Side-chain requirements of a minibinder against a NusB/RsmB/TIM44 domain

A surface that mixes hydrocarbon side chains with amides and charges poses a chemical problem: a binder must cover the nonpolar groups without stripping water from polar groups that it cannot pair. This problem was examined for a 67-residue minibinder and a NusB/RsmB/TIM44 domain-containing protein from Pseudomonadota. Every structure and every judgement of binding came from computation rather than measurement.

Target sequence: MTNVKNNSRLIIVQLLYSYYLNQEKLLFDFKNPYKRFIKKICNGVIENNLVLEEKLINFLDKKFDLKNFEIIFSIILKSAIYEIFIYKKTPFKVVIDEYLKITKMFLNDKQKNIINAVLDKIAKSA

Starting binder, for which no reliable binding position was predicted: QSRFKKMYENAMEMIEEYGESDEEILKEAKKIKKEGKPDEESVNKLMLLAAKAETNLYSEEEEEEEE

The predicted pose of the binder on its target:
């Protein structure tokens, strides 16, 4: 009952992965203490997709083309950008740390190094 | 090929850790595991299953979505 483990951002990334691949509306009819947070971030990223992609491109070195990355790469970064610049209710250092943990779970060393660099640029702009 | 391997393994691990009490989730994951291909389609299915398993972690009494 008193489990304090917070996997909400992992769930967000997993749900958004399904959304972007299937293009189906997400349902949040589950029983999780972070349900409102998960719903807010997922819907926020989806509703602000174009703005978030523009911001991501500005943080990404111009020699890189976003379409050459796995979709999970863009999801992690757009979620972090949304939380830091639009949602603005979680300290940016916490947001960065949480998405770095998620990056380590999903991406190879090359992609992880690129995300680390982008997240560092985001942190310096926050 | 193996570029999806890490996402596949992570999703499967989450399903096994959090899905123990949901036989439907475990059955679907086992079917995908028998095919043994860490490709985009398998990862897509496993990601959703992992999220479902993880969302069922907590008691219903802790959250009411109404207003």
């Amino acid at each position: 009952m008193t489990n304090v483990k917070n996997n909400s951002r992992l769930i967000i990334v997993q749900l958004l992965y399904s959304y972007y691949l299937n293009q189906e509306k997400l349902l949040f009819d589950f029983k999780n203490p972070y349900k409102r947070f998960i719903k807010k971030i997922c819907n926020g990223v989806i509703e602000n997709n174009l703005v978030l992609e523009e911001k991501l491109i500005n943080f990404l070195d111009k020699k890189f083309d976003l379409k050459n990355f796995e979709i999970i790469f863009s999801i992690i970064l757009k979620s972090a950008i949304y939380e830091i610049f639009i949602y603005k209710k979680t300290p940016f250092k916490v947001v960065i740390d949480e998405y770095l943990k998620i990056t380590k779970m999903f991406l190879n060393d090359k992609q992880k190094n690129i995300i680390n660099a982008v997240l560092d640029k985001i942190a310096k702009s926050a | 090929q193996s570029r999806f391997k890490k996402m596949y393994e992570n999703a499967m691990e989450m399903i096994e850790e959090y899905g123990e009490s949901d036989e439907e989730i475990l059955k679907e994951a086992k079917k995908i595991k028998k095919e043994g291909k860490p490709d985009e389609e398998s990862v897509n299915k496993l990601m959703l299953l992992a999220a479902k398993a993880e969302t069922n972690l907590y008691s219903e009494e802790e959250e009411e979505e109404e207003e």

Design 1. With methionine 7 to valine, in helix 1, the binder was predicted to grip the target less well. Neither version docked reliably, so contacts could not explain the difference. Valine is shorter than methionine and less suited to a helix, which may have contributed. The starting sequence remained the current lead.

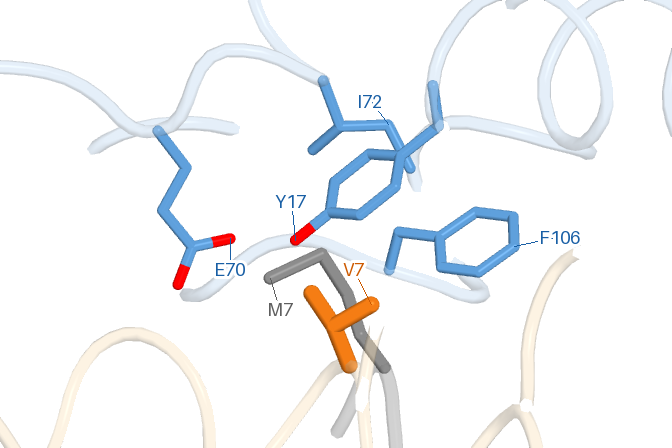
Methionine 7 to valine, with the old side chain in gray, the new one in orange, and target Tyr17, Glu70, Ile72 and Phe106 in blue. In every panel, a dashed line is a polar contact in that particular model; the discussion ignores those that don't recur across predictions.

Design 2. One mutation was made in helix 3, asparagine 44 to alanine, and the outcome was a large improvement in predicted binding. The binder now took a defined position, with Ala44 against target Tyr17 and Leu21. A small, helix-favoring methyl group probably suited these nonpolar neighbors better than an amide that is costly to bury. This design became the current lead.

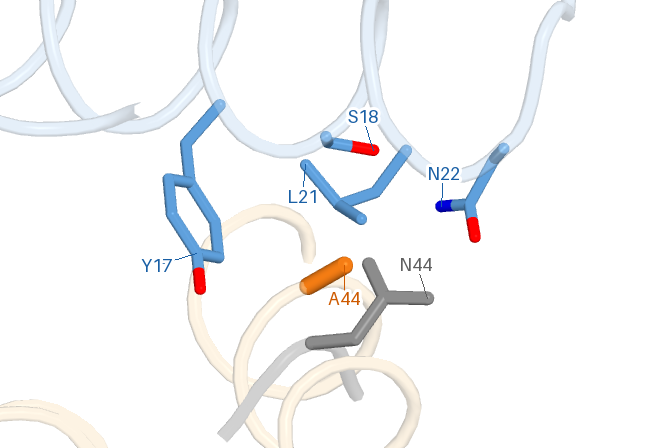
Asparagine 44 to alanine, beside target Tyr17, Ser18, Leu21 and Asn22.

Design 3. Introducing glutamate 40 to phenylalanine and tyrosine 58 to threonine gave far looser predicted binding. In helix 3 of the lead, Glu40 had rested on target Leu21, while Tyr58 only grazed target Lys5. The variant had no dependable placement and was discarded. A rigid ring at 40 or a branched residue at 58 could have disturbed the fit, but the two were not separated.

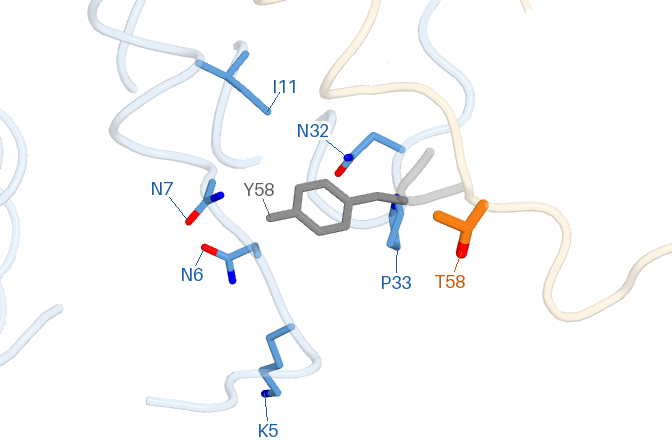
Tyrosine 58 to threonine, overlaid on the earlier design's pose, near target Lys5, Asn7, Ile11 and Asn32.

Design 4. With arginine 3 to asparagine and lysine 6 to isoleucine, the predicted grip was about the same. Loop residue 3 exchanged its salt bridge with target Glu70 for hydrogen bonds to Glu70, Asn108 and Gln111. Ile6 still touched target Phe106 but lacked the lysine's hydrogen bond to the Leu107 backbone. Binder Gln1, Ser2 and Tyr58 gained hydrogen bonds, while Asn10 left target Phe106. Gains and losses apparently balanced, and neither mutation was kept.

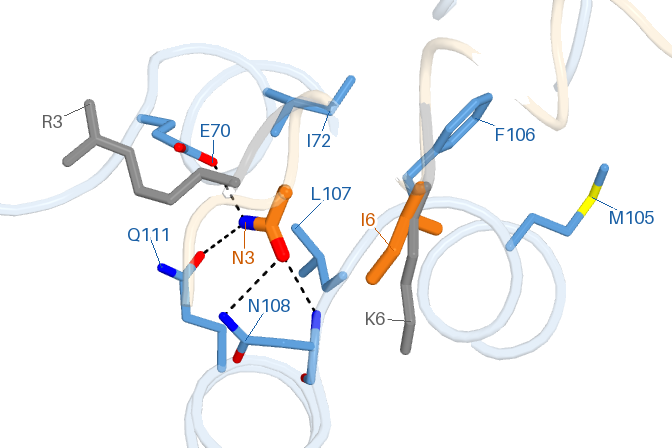
Arginine 3 to asparagine and lysine 6 to isoleucine, with target Glu70, Phe106, Leu107, Asn108 and Gln111.

Design 5. The mutation was phenylalanine 4 to proline, and the outcome was a steep decline in computed binding. Phe4 had only brushed target Tyr17, and Pro4 made no lasting contact. Elsewhere, binder Asn10 and Glu40 lost target Phe106 and Leu21 respectively, although Tyr58 engaged target Lys5. Proline lacks a backbone amide hydrogen and may have distorted helix 1, or the lost ring may have supported the binder's fold. Phe4 was retained.

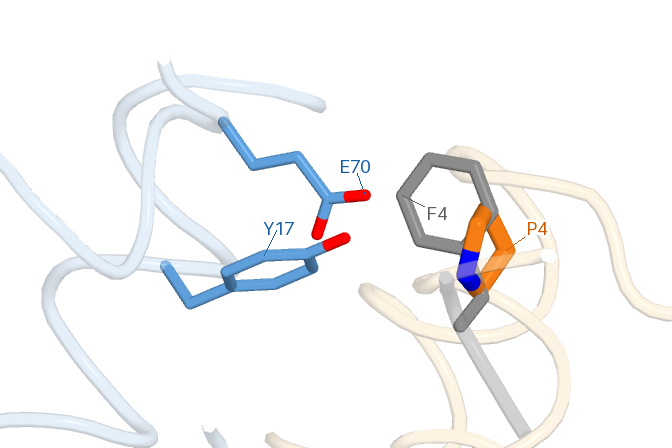
Phenylalanine 4 to proline, near target Tyr17 and Glu70.

Design 6. When asparagine 10 to leucine, glutamate 40 to leucine, valine 43 to glutamate and alanine 51 to histidine were introduced, predicted binding was far looser. The original residues had lain against target Phe106, Leu21, Tyr17 and Leu15, respectively; afterwards no reliable complex emerged. A carboxylate against Tyr17 and an imidazole in the space of a methyl group were both plausible causes, though neither was tested alone. The lead was unchanged.

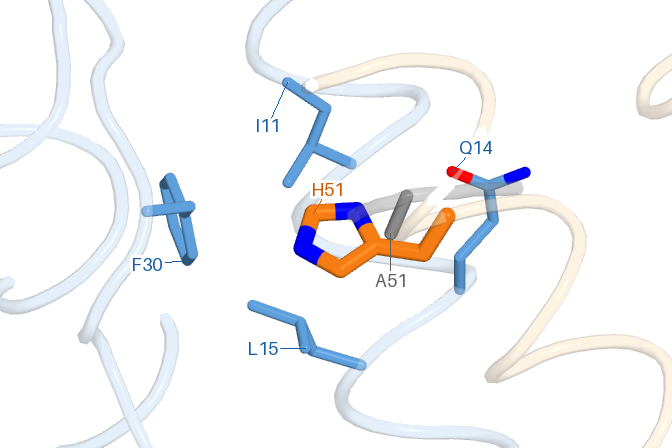
Alanine 51 to histidine, among target Ile11, Gln14, Leu15 and Phe30.

Design 7. With glutamate 62 to leucine, late in helix 3, the binder was expected to hold the target about as well as before. Both side chains leaned on target Pro33. The methylene groups of glutamate may already have supplied what this contact needed, and Glu62 stayed.

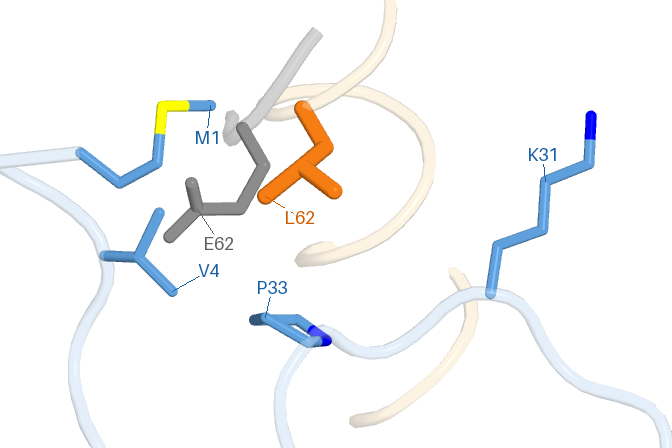
Glutamate 62 to leucine, with target Met1, Val4, Lys31 and Pro33.

Design 8. Two mutations were made in helix 3, methionine 47 to histidine and alanine 50 to leucine, and predicted binding declined sharply. Met47 had spanned target Gln14, Tyr17 and Phe106, while Ala50 scarcely reached Gln14. The variant no longer docked convincingly and was dropped. Histidine probably could not mold itself to the aromatic rings as flexible methionine did, and leucine may have crowded Gln14; either could have been responsible.

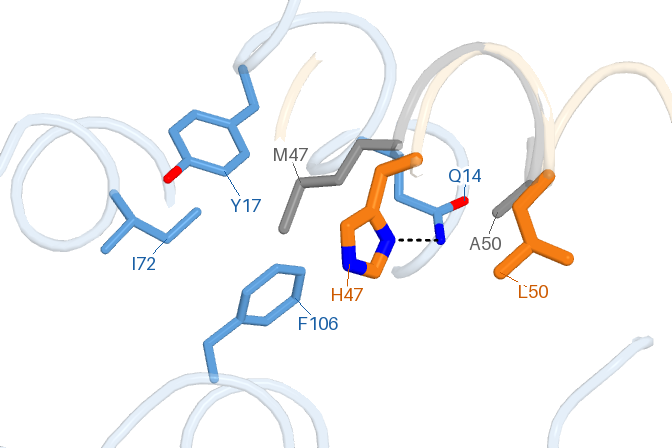
Methionine 47 to histidine and alanine 50 to leucine, with target Gln14, Tyr17, Ile72 and Phe106.

Design 9. Introducing arginine 3 to methionine, phenylalanine 4 to tyrosine and glutamate 54 to arginine loosened the modelled binding. Met3 touched target Glu70, Leu107 and Gln111 but could not form the salt bridge, although Tyr4 now hydrogen-bonded to Glu70. In helix 3, Arg54 gave up target Asn7, bonded to the Val4 backbone and lay along Leu10 and Ile11. The new contacts may not have repaid the lost charge pairing, and the lead stood.

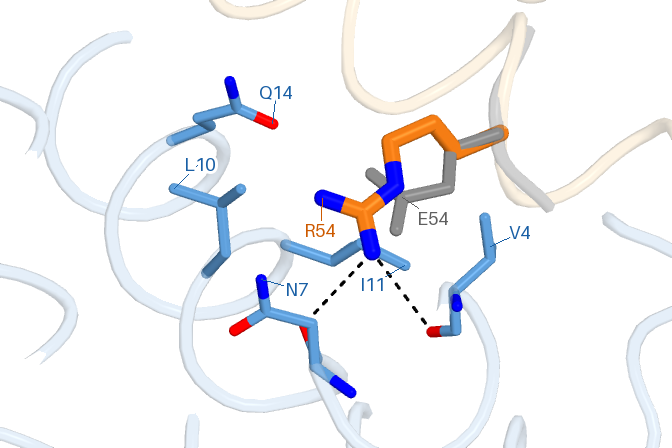
Glutamate 54 to arginine, near target Val4, Asn7, Leu10, Ile11 and Gln14.

Design 10. With lysine 6 to methionine, methionine 7 to isoleucine, alanine 44 to tyrosine and glutamate 54 to tryptophan, the predicted grip was worse. Tyr44 added a hydrogen bond to target Asn22, and Trp54 spread onto target Asn6, Asn32 and Tyr34. However, residues 6 and 54 lost their hydrogen bonds to target Leu107 and Asn7, and Ile7 no longer reached target Ile72. Wider aromatic coverage apparently did not offset these losses, and the set was rejected.

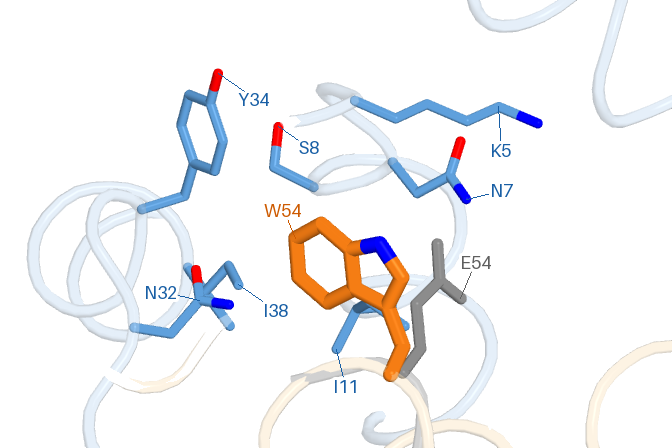
Glutamate 54 to tryptophan, with target Asn7, Ile11, Asn32 and Tyr34.

Design 11. The mutations were glutamate 40 to glutamine and tyrosine 58 to glutamate, and the outcome was an improvement in predicted binding. Gln40 stayed on target Leu21, and Glu58 had no persistent partner, so direct contacts explained little. Elsewhere, the Ala44 backbone gained a hydrogen bond to target Asn22 and Glu54 gained one to target Gln14, while binder Met14 and Ser59 lost packing contacts. The helices may have settled differently. Both mutations entered the current lead.

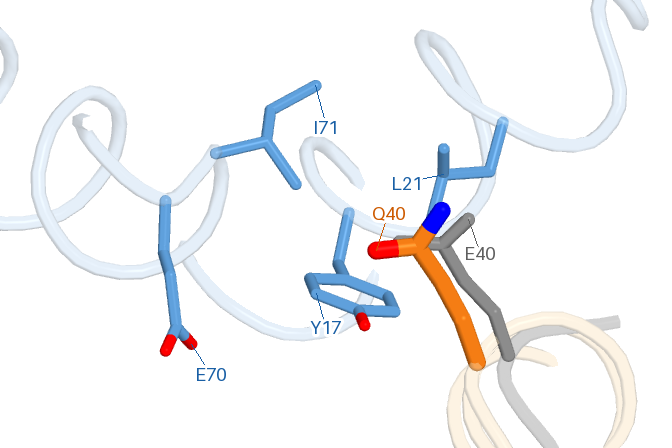
Glutamate 40 to glutamine, beside target Tyr17, Leu21, Glu70 and Ile71.

Design 12. When glutamate 17 to leucine and alanine 50 to lysine were introduced, computed binding became far looser. Binder residue 17, in helix 1, had no stable target contact in either form. Lys50 hydrogen-bonded to target Gln14, but the binder shifted: Arg3 lost a backbone bond to target Gln111, and Lys6 lost its hold on target Lys104 and Met105. The longer side chain may have levered the binder out of place. Neither mutation was kept.

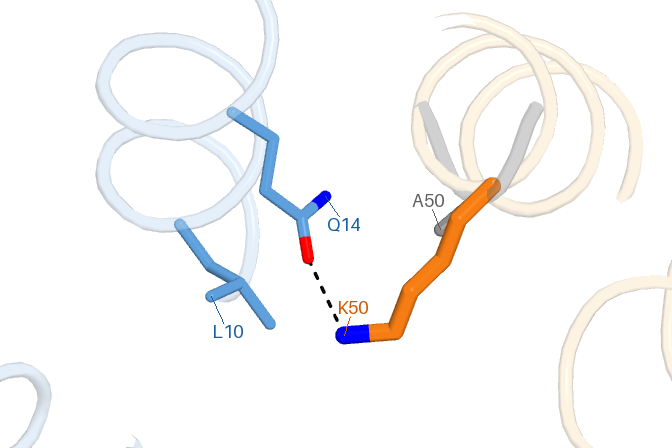
Alanine 50 to lysine, next to target Leu10 and Gln14.

Design 13. With glutamine 40 to glutamate, threonine 55 to isoleucine and leucine 57 to tyrosine, all in helix 3, the binder was predicted to grip better. Like threonine, Ile55 contacted target Ile11 and Phe30, and its backbone now bonded to Asn32. Glu40 remained on target Leu21, Tyr57 made no regular contact, and Ser59 gained a bond to the target Lys31 backbone, while binder Arg3 and Met7 lost backbone bonds. Replacing a hydroxyl with hydrocarbon at 55 plausibly suited its nonpolar partners, though this was not isolated. All three were carried forward.

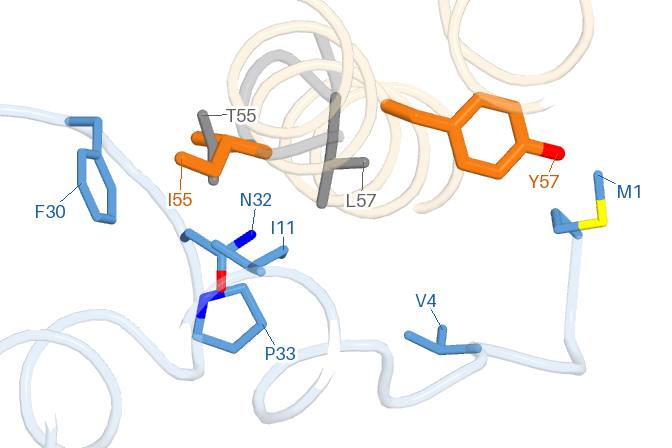
Threonine 55 to isoleucine and leucine 57 to tyrosine, with target Ile11, Phe30, Asn32 and Pro33.

Design 14. Four mutations were made together: asparagine 10 to threonine, alanine 11 to threonine, leucine 48 to glycine and serine 59 to alanine. Predicted binding improved. Thr10 kept the contacts with target Met105 and Phe106 and added a hydrogen bond to the Met105 backbone. Thr11 skimmed Phe106, and binder Met14 settled against it. Gly48 largely withdrew from target Ser18, and Ala59 lost the bond to target Lys31. A closer fit along helix 1 may have outweighed these losses, and the design became the current lead.

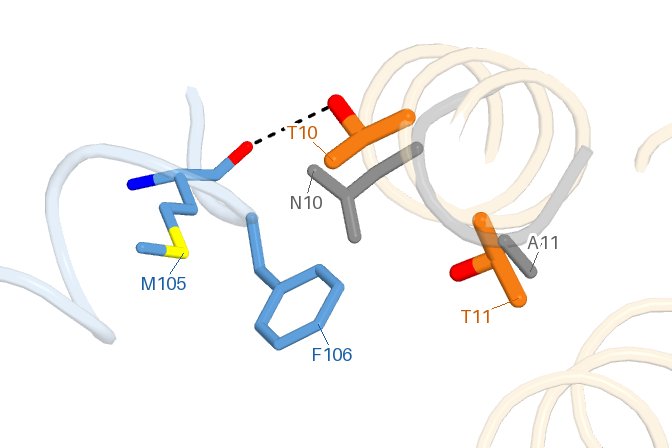
Asparagine 10 to threonine and alanine 11 to threonine, beside target Met105 and Phe106.

Design 15. Introducing glutamate 40 to glutamine and glutamate 54 to isoleucine gave tighter predicted binding. Residue 40 again stayed on target Leu21. Ile54 gave up the hydrogen bond to target Gln14 but covered Asn7, Leu10 and Ile11. Binder Glu58 now reached target Val4 and bonded to Asn7, and Ala59 met target Lys31. Removing a charge from an aliphatic patch was a likely contributor, although the mutations were not separated. Both were adopted.

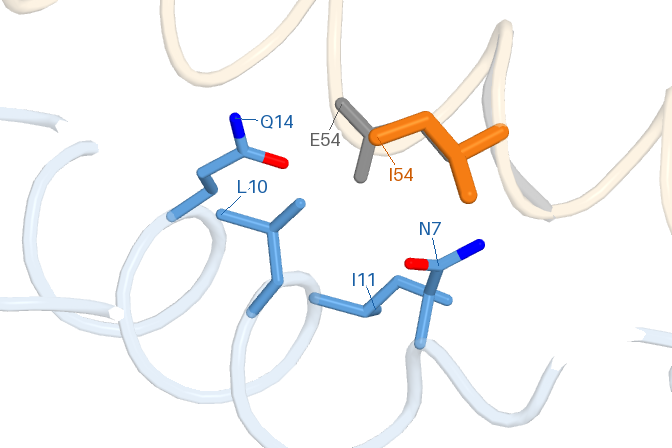
Glutamate 54 to isoleucine, among target Asn7, Leu10, Ile11 and Gln14.

Design 16. With tyrosine 8 to phenylalanine, in helix 1, the modelled grip was about the same. Neither ring engaged the target consistently, so the hydroxyl presumably had no role at the interface. Tyr8 was retained.

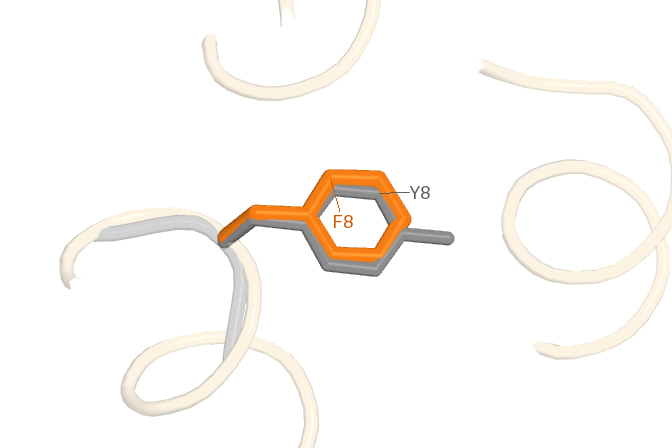
Tyrosine 8 to phenylalanine, with no target residue near enough to be drawn.

Design 15 was the best overall, with a confidently modelled interface and far better predicted binding than the start. Its sequence was: QSRFKKMYETTMEMIEEYGESDEEILKEAKKIKKEGKPDQESVAKLMGLAAKAIINYEAEEEEEEEE

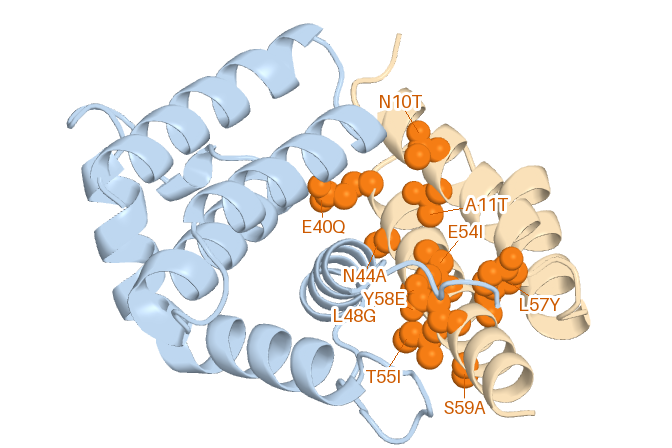
The final complex, with the target in pale blue, the binder in pale orange and side chains that differ from the start as orange spheres.

The predictions favored two helices presenting mostly nonpolar side chains of small to moderate size. On binder helix 3, Val43 and Ala44 covered the target's Tyr17 and Leu21 patch, flexible Met47 bridged Tyr17 and Phe106, and small Ala51 met Leu15. Aliphatic Ile54 and Ile55 lay over target Leu10, Ile11 and Phe30. On helix 1, Met7, Thr10 and Met14 gathered around target Phe106. Among the adopted mutations, only alanine at 44 was shown to help on its own.

Polar groups bordered this core. Binder Arg3 paired with target Glu70, although a variant with hydrogen bonds there fared similarly, and Lys6 and Thr10 bonded to the target backbone. Binder Glu58 bonded to target Asn7 and Asn32, and Glu63 paired with target Lys31. Position 40 accepted glutamate or glutamine, and positions 8 and 62 tolerated the replacements tried.

The predictions disfavored proline at binder position 4, valine at 7 and asparagine at 44. With less certainty, because the mutations came in groups, they also argued against charge at 43, histidine at 47 or 51, large side chains at 50, and arginine or tryptophan at 54. They favored a close fit on the nonpolar patches over bulk that merely added contacts.